# Pairing a minibinder with the strands of a Gnk2-homologous domain

Exposed β-strands pose a double chemical problem: their backbone groups need hydrogen-bond partners, while their side chains mix oily patches with charges. Here a 63-residue minibinder faced such a site on a Gnk2-homologous domain-containing protein from Pentapetalae. Nothing was measured: the structures were modelled, and each mutation's effect was deduced from a computed assessment of the interface.

Target sequence: MSYLYSKTPITGFGSGSLGLSQNQAYGLALCRGDVKTTDCRACVAEAGTEIRKRCQLNKGAVIWYDYCLLKYSNLDFIGKIDNQNKFALYNVRNVSDPLYFNEKTKELLGKLAEEAYVSSKMFATGEMEIKESRKLYGLVQCTRDLSSADCKMCIDGAIGKLPRCCDGKEGGRVVGGSCNVRYEIYPFVNA

Starting binder: MKKLKISKNKKGVLPEVDLDGDEKIIVNTKYPEYAPLAFKVKDDKGKEKIVIIYPDGKIEIIE

A model of the two together, with the target as the first chain:
Amino acid sequence: MSYLYSKTPITGFGSGSLGLSQNQAYGLALCRGDVKTTDCRACVAEAGTEIRKRCQLNKGAVIWYDYCLLKYSNLDFIGKIDNQNKFALYNVRNVSDPLYFNEKTKELLGKLAEEAYVSSKMFATGEMEIKESRKLYGLVQCTRDLSSADCKMCIDGAIGKLPRCCDGKEGGRVVGGSCNVRYEIYPFVNA
Amino acid sequence: MKKLKISKNKKGVLPEVDLDGDEKIIVNTKYPEYAPLAFKVKDDKGKEKIVIIYPDGKIEIIE
Repeated sequence: MSYLYSKTPITGFGSGSLGLSQNQAYGLALCRGDVKTTDCRACVAEAGTEIRKRCQLNKGAVIWYDYCLLKYSNLDFIGKIDNQNKFALYNVRNVSDPLYFNEKTKELLGKLAEEAYVSSKMFATGEMEIKESRKLYGLVQCTRDLSSADCKMCIDGAIGKLPRCCDGKEGGRVVGGSCNVRYEIYPFVNA
Repeated sequence: MKKLKISKNKKGVLPEVDLDGDEKIIVNTKYPEYAPLAFKVKDDKGKEKIVIIYPDGKIEIIE
């Protein structure tokens, strides 16, 4: 795990294994694509401390911070889409026009998905002007061990989860072991 | 039985979900600034519960 803490801040992503063949542990760390190296290093280091403190008896764990993800397992998950580890959070405030807002959210995140899966960072953010002089802000990202096709599949699946958690909410976030999506009515991305 | 554990640190709130003792999911999020933040969890009977995290750090669990 300490190898990931030193490697990840350089490019924003690191993966690896440690140990001998049958006793290997596999790990992966990803920083949000807009985060500076110093914040990435701090986030991954703190995530690593918390995961060691809280998950000593677990075969694997995923920890999501606002700026980074850390994942480990005794099973080789590198390069494989993770459909099991998903978590959703939402802003409890309701929008006045849910059907319109949900459609605009899907439109923005879908556009960002198309940009992200072909990019080297597998990361995209954007904003969209919507009615009543409001703005909608979005972010999508995949872990870079995935193929472009798997990244697209992961993000599309996460967008598809939004109606369950976040219908008509002013913000929503689906985090998973391989990708995450987020939307808010306020800016949350660094320039 | 799924075990939900919620704890706090300087960066926010850490909900934990223990999956059959083999894997654990932890999400650390900042304390919300604009409105309460919520998420759903399921108990071992399949019943959904809603956890709400308020800007002042208060945590509420409802069904």

Binder strand 3 paired with the target from Gly60 to Trp64, and strand 4 paired with target Tyr90. Mutations always refer to the binder, and each trial was built on the best design so far, the incumbent.

## The rim and the paired strands

Trial 1 was p.Asn9Lys + p.Asp18Asn. Asn9 grazed target Glu46, Glu50 and Tyr65, and Asp18 grazed target Asn58. Predicted affinity fell. The variant could not be placed reliably, which such faint starting contacts did not explain.

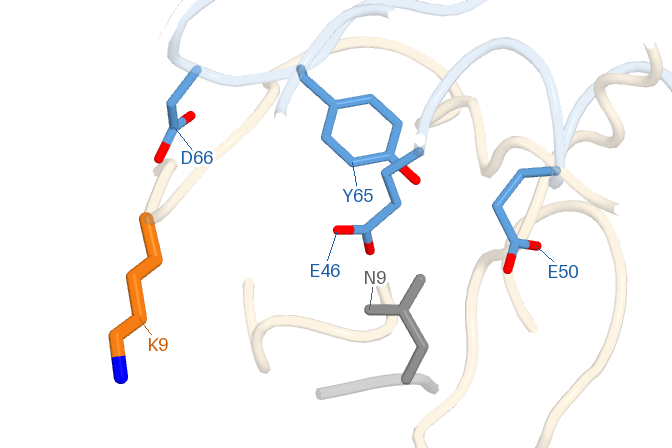
p.Asn9Lys laid onto the earlier pose near Glu46, Glu50 and Tyr65, with the old side chain gray, the new one orange and target residues blue. Dashes in these pictures mark polar contacts in a single prediction; the text goes by what most predictions agree on, which may be fewer bonds.

Trial 2 combined p.Lys24Gln + p.Asn28Trp. Lys24 hydrogen-bonded to target Arg54's backbone and lay against Cys55 and Asn58, while Asn28 rested on target Tyr65. The variant scored level with the incumbent. Gln24 lost the Arg54 and Asn58 contacts, Trp28 still met Tyr65, and both kept their backbone pairing, perhaps cushioning the change.

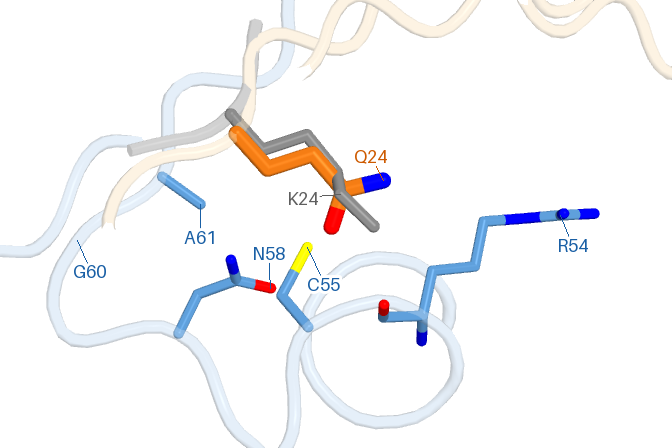
p.Lys24Gln beside target Arg54, Cys55 and Asn58.

In trial 3, p.Asp18Gln lengthened the side chain that grazed target Asn58. Predicted affinity held steady. Gln18 hydrogen-bonded to Asn58, but an exposed bond may gain little over bonding to water.

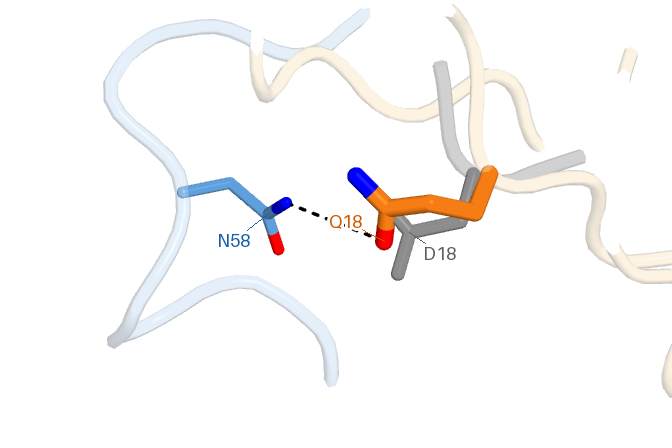
p.Asp18Gln beside target Asn58.

Trial 4 was p.Gly21Ser + p.Ile26Leu. Gly21 had no lasting target contact, whereas Ile26 lay against target Arg54 and Ile63. The pair scored alongside the incumbent. Ser21 stayed free and Leu26 additionally reached target Cys55, apparently a tolerated reshaping.

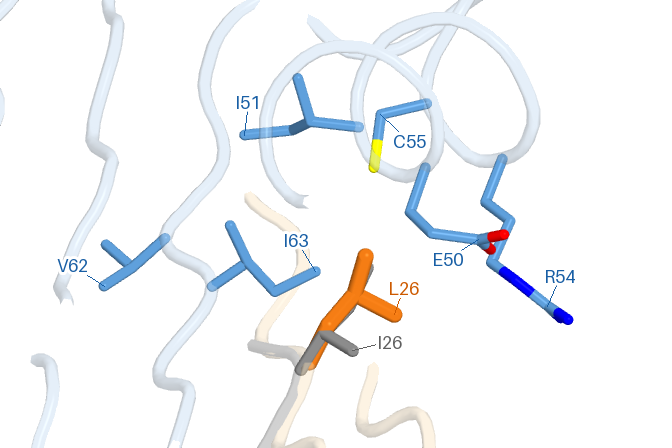
p.Ile26Leu among target Arg54, Cys55 and Ile63.

Trial 5, p.Leu37Met + p.Ile50Val, changed a leucine resting on target Leu89 and Tyr90 and an isoleucine skimming Tyr90. Predicted affinity was essentially unchanged. Met37 kept only Leu89 and Val50 still skimmed Tyr90, suggesting some latitude here.

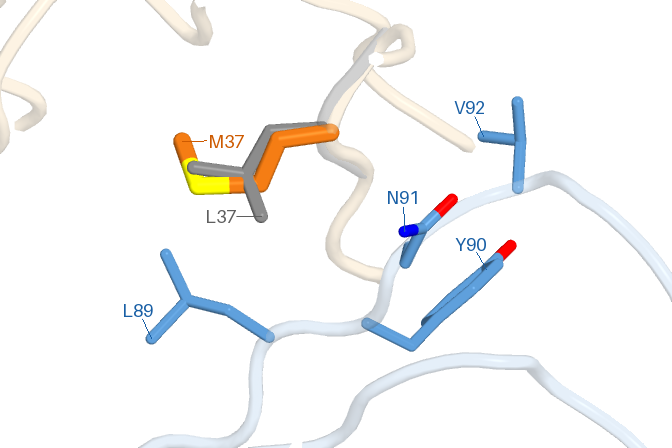
p.Leu37Met near target Leu89 and Tyr90.

Trial 6 joined p.Ile26Leu + p.Phe39Ile. Ile26 touched target Arg54 and Ile63, and Phe39 covered target Phe87 and Leu89. Predicted affinity rose, and both mutations were carried forward. Each kept its partners, while binder Lys40 gained hydrogen bonds to the backbones of target Ala88 and Arg164, and binder Val41 reached Phe87. Binder Lys30 and Tyr34 lost contacts. The smaller Ile39 may have let strand 4 settle closer, although neither mutation was tested alone.

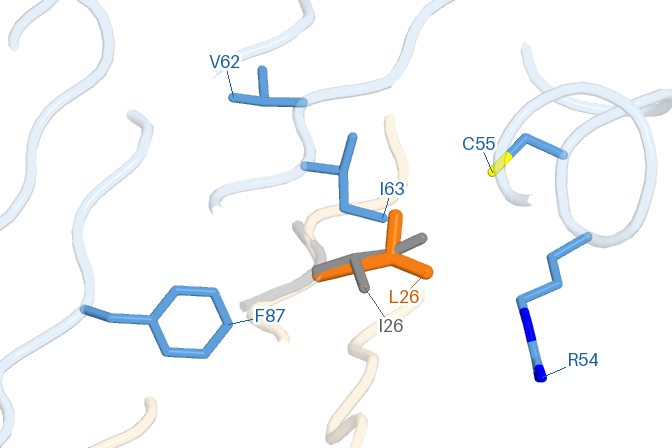
p.Ile26Leu with target Arg54, Ile63 and Phe87.

## The end of strand 3 and the adjoining loop

In trial 7, p.Tyr34Asp replaced a loop residue that only brushed target Arg93. Predicted affinity fell sharply. No dependable pose emerged. That light contact offered no explanation, though the ring may have supported the loop, or nearby target Glu170 may have repelled the aspartate.

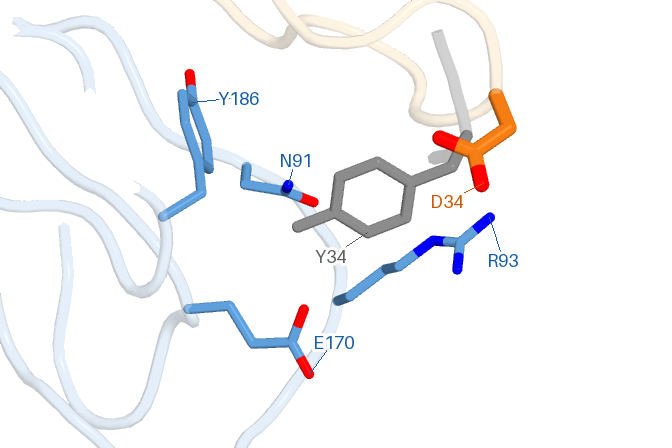
p.Tyr34Asp near target Arg93, Glu170 and Tyr186.

Trial 8 made p.Asn28Phe, where asparagine paired with target Trp64's backbone and leaned on Tyr65. It scored above the incumbent and replaced it. Phe28 kept the same partners, plausibly offering Tyr65 a better nonpolar surface. Tryptophan had brought no gain in trial 2, but it came with another mutation on an earlier design.

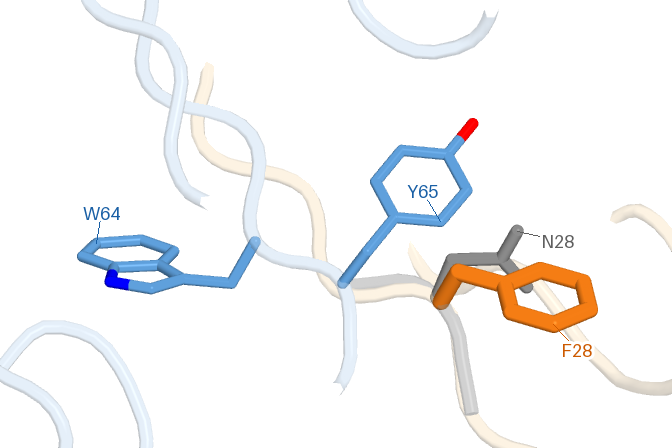
p.Asn28Phe beside target Trp64 and Tyr65.

## Around target Arg54 and the hydrophobic patches

Trial 9 was p.Glu16Asp + p.Leu37Phe. Glu16 formed a salt bridge with target Arg54, and Leu37 sat on target Leu89 and Tyr90. The variant scored far below the incumbent. Without a trustworthy pose, either the shorter acid or the bulkier ring could have been responsible.

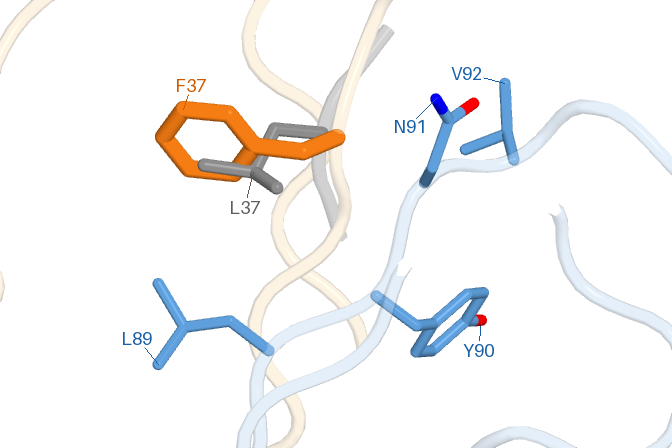
p.Leu37Phe near target Leu89 and Tyr90.

Trial 10 applied p.Glu16Asp alone to that salt bridge. Predicted affinity dropped steeply. Asp16 had no stable target contact, probably because it was a methylene too short to reach Arg54. This mutation could account for trial 9, leaving Phe37's effect unknown.

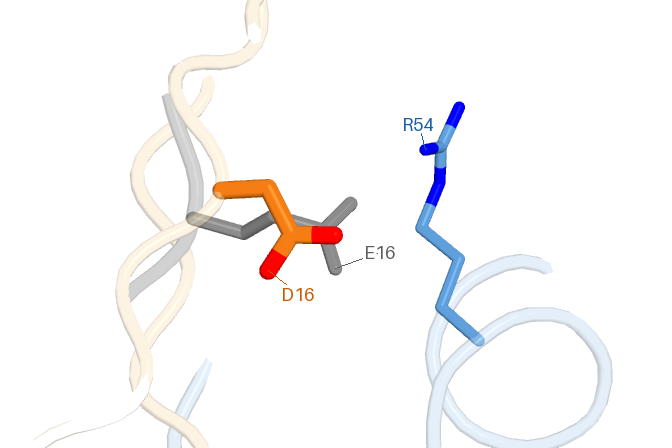
p.Glu16Asp opposite target Arg54.

Trial 11 combined p.Ile25Met + p.Ile50Thr. Ile25 touched target Lys86 and Phe87, while Ile50 skimmed target Tyr90. Predicted affinity rose, making this the incumbent. Met25 also reached target Val62 and Trp64, and Thr50 stayed marginal. Binder Lys42 and Asp44 engaged Lys86, the latter through a salt bridge, while binder Asp18 and Asp22 lost polar contacts. A flexible methionine spanning both target strands was a plausible cause, though never isolated.

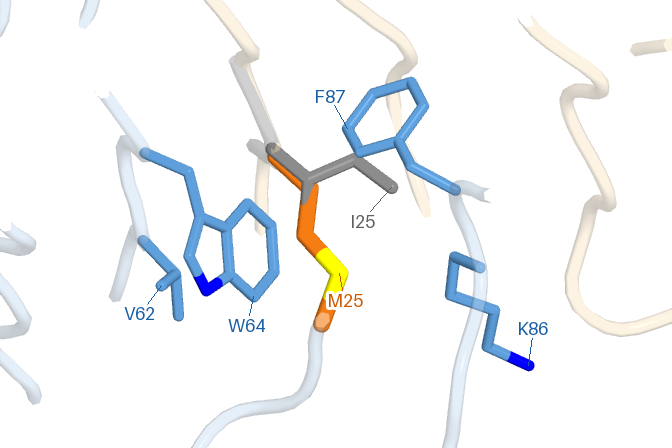
p.Ile25Met among target Val62, Trp64, Lys86 and Phe87.

Trial 12, p.Leu26Val + p.Asp44Leu, altered the leucine against target Arg54 and Ile63 and the aspartate bridging to target Lys86. A large fall in predicted affinity followed. Val26 retained Ile63 and its backbone pairing but lost Arg54, and Leu44 left the interface. Shorter reach, lost charge pairing or both may have contributed.

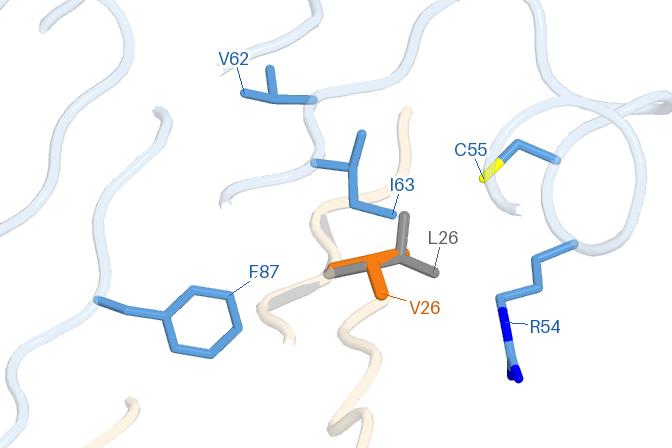
p.Leu26Val near target Arg54 and Ile63.

## The flanks of the paired strands

In trial 13, p.Glu23Arg reversed the charge of a residue resting on target Gly60. It scored below the incumbent. Arg23 added hydrogen bonds to target Ser73, Asn74 and the Lys59 backbone, but binder Val27 lost target Leu89, and binder Lys42 lost its backbone pairing with target Lys86. The peripheral gains may have come at the cost of overall fit.

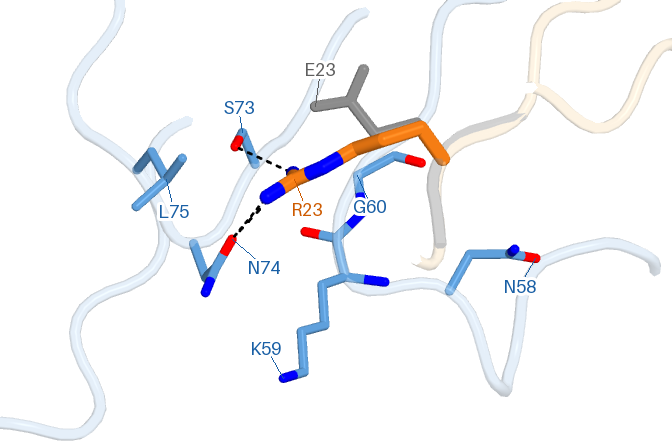
p.Glu23Arg near target Lys59, Gly60, Ser73 and Asn74.

Trial 14 was p.Leu14Ser + p.Leu19Met, at leucines lying against target Arg54 and Lys86, respectively. Predicted affinity declined. Neither replacement held a target contact, and binder Leu26 also lost Arg54. The leucines had probably sheltered the hydrocarbon stems of those basic residues.

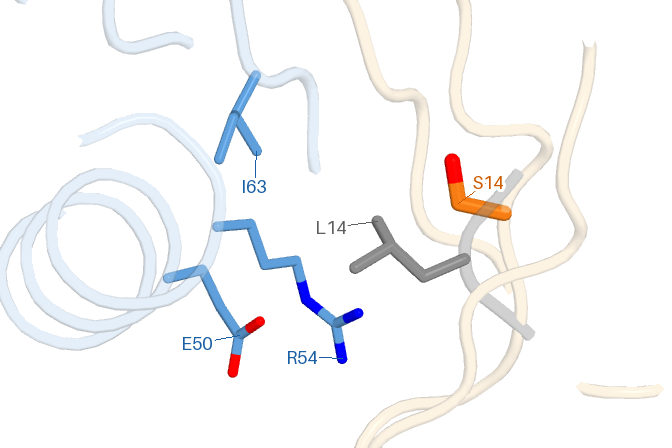
p.Leu14Ser near target Glu50, Arg54 and Ile63.

Trial 15 paired p.Val41Ile + p.Asp44Tyr. Val41 touched target Phe87, and Asp44 bridged to target Lys86. The pair scored below the incumbent. Ile41 kept Phe87, but Tyr44 merely grazed Lys86. As in trial 12, the lost salt bridge was a likely but unisolated cause.

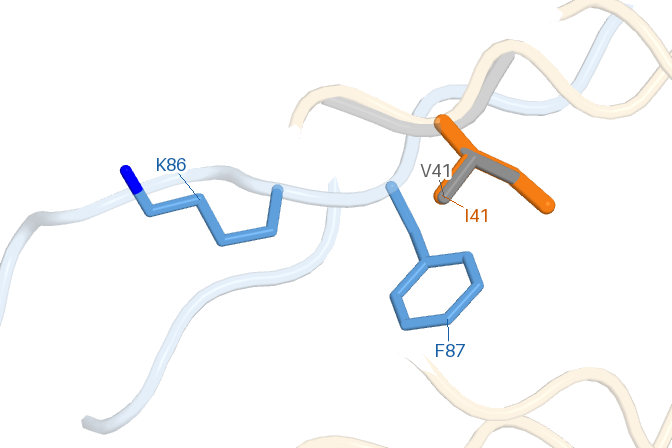
p.Val41Ile beside target Lys86 and Phe87.

Trial 16 was p.Glu23Arg + p.Ile39Phe, with Glu23 on target Gly60 and Ile39 on target Leu89. Predicted affinity fell. Arg23 bonded to target Ser73 and Asn74, and Phe39 added Phe87, but binder Lys40 lost its pairing with target Ala88. The ring may have crowded the strands, although Arg23 alone had already caused a fall.

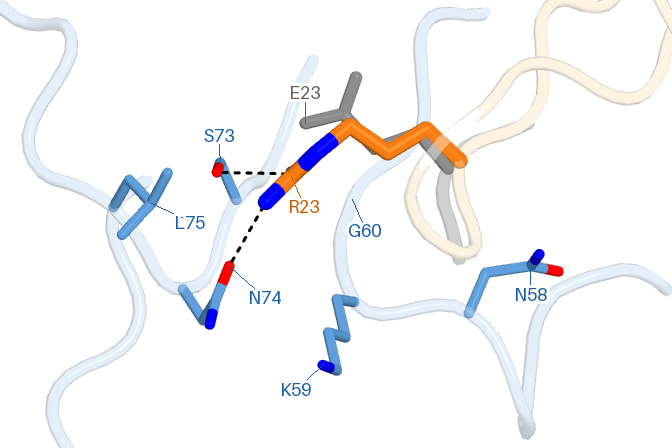
p.Glu23Arg with target Lys59, Ser73 and Asn74.

## Strand 4 and its surroundings

In trial 17, p.Pro36Phe replaced a proline that nestled against target Val92 and hydrogen-bonded to its backbone. The variant scored far below the incumbent. The pose shifted, Phe36 met target Leu89 instead, and binder Ala38 lost its pairing with target Tyr90. Proline's compact, rigid ring had probably aligned the entry into strand 4.

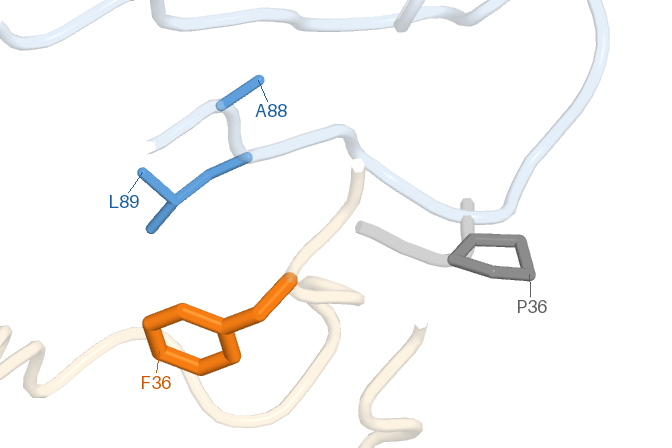
p.Pro36Phe near target Ala88 and Leu89, with the old binder laid onto the new pose.

Trial 18 combined p.Ile39Phe + p.Ile52Leu. Ile39 rested on target Leu89, and Ile52 had no persistent target contact. Predicted affinity fell heavily. Phe39 added target Phe87 and Leu52 brushed Val92, while binder Met25 lost target Trp64 and Lys86. The ring may have displaced the methionine, or Leu52 may have disturbed the binder's own packing.

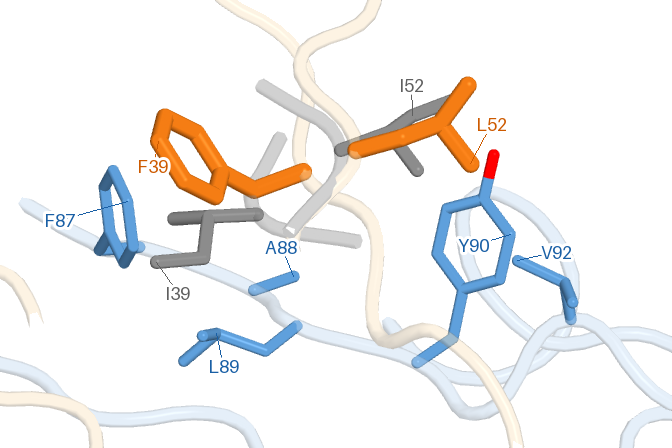
p.Ile39Phe + p.Ile52Leu near target Phe87, Leu89 and Val92.

## What this target wants

The best design came from trial 11 and carried p.Ile25Met + p.Ile26Leu + p.Asn28Phe + p.Phe39Ile + p.Ile50Thr. It scored far above the start, with a confidently modelled interface.

Final binder: MKKLKISKNKKGVLPEVDLDGDEKMLVFTKYPEYAPLAIKVKDDKGKEKTVIIYPDGKIEIIE

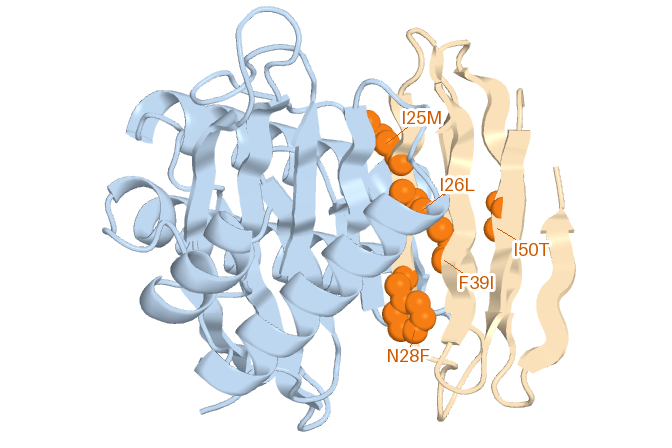
The final complex, with the target pale blue, the binder pale orange and the changed side chains as orange spheres.

The predictions favored backbone pairing along two stretches: binder residues 22 to 28 with target Lys59 to Trp64, and binder residues 36 to 42 with target Val92 to Lys86. Between them, they favored nonpolar side chains over target Val62, Trp64, Phe87 and Leu89, supplied by binder Met25, Val27, Leu37, Ile39 and Val41. Binder Phe28 suited target Tyr65, and Pro36 suited target Val92.

The basic flanks were best served by acids and hydrocarbon together: binder Glu16, Leu14 and Leu26 at target Arg54, and binder Asp44 and Leu19 at target Lys86.

Single mutations argued against shortening binder Glu16, putting arginine at 23, aspartate at 34 or phenylalanine at 36. Paired mutations counted more tentatively against restoring Phe39, shrinking Leu14 or Leu26, and removing the charge at 44. Extra hydrogen bonds at the rim did not by themselves raise predicted affinity.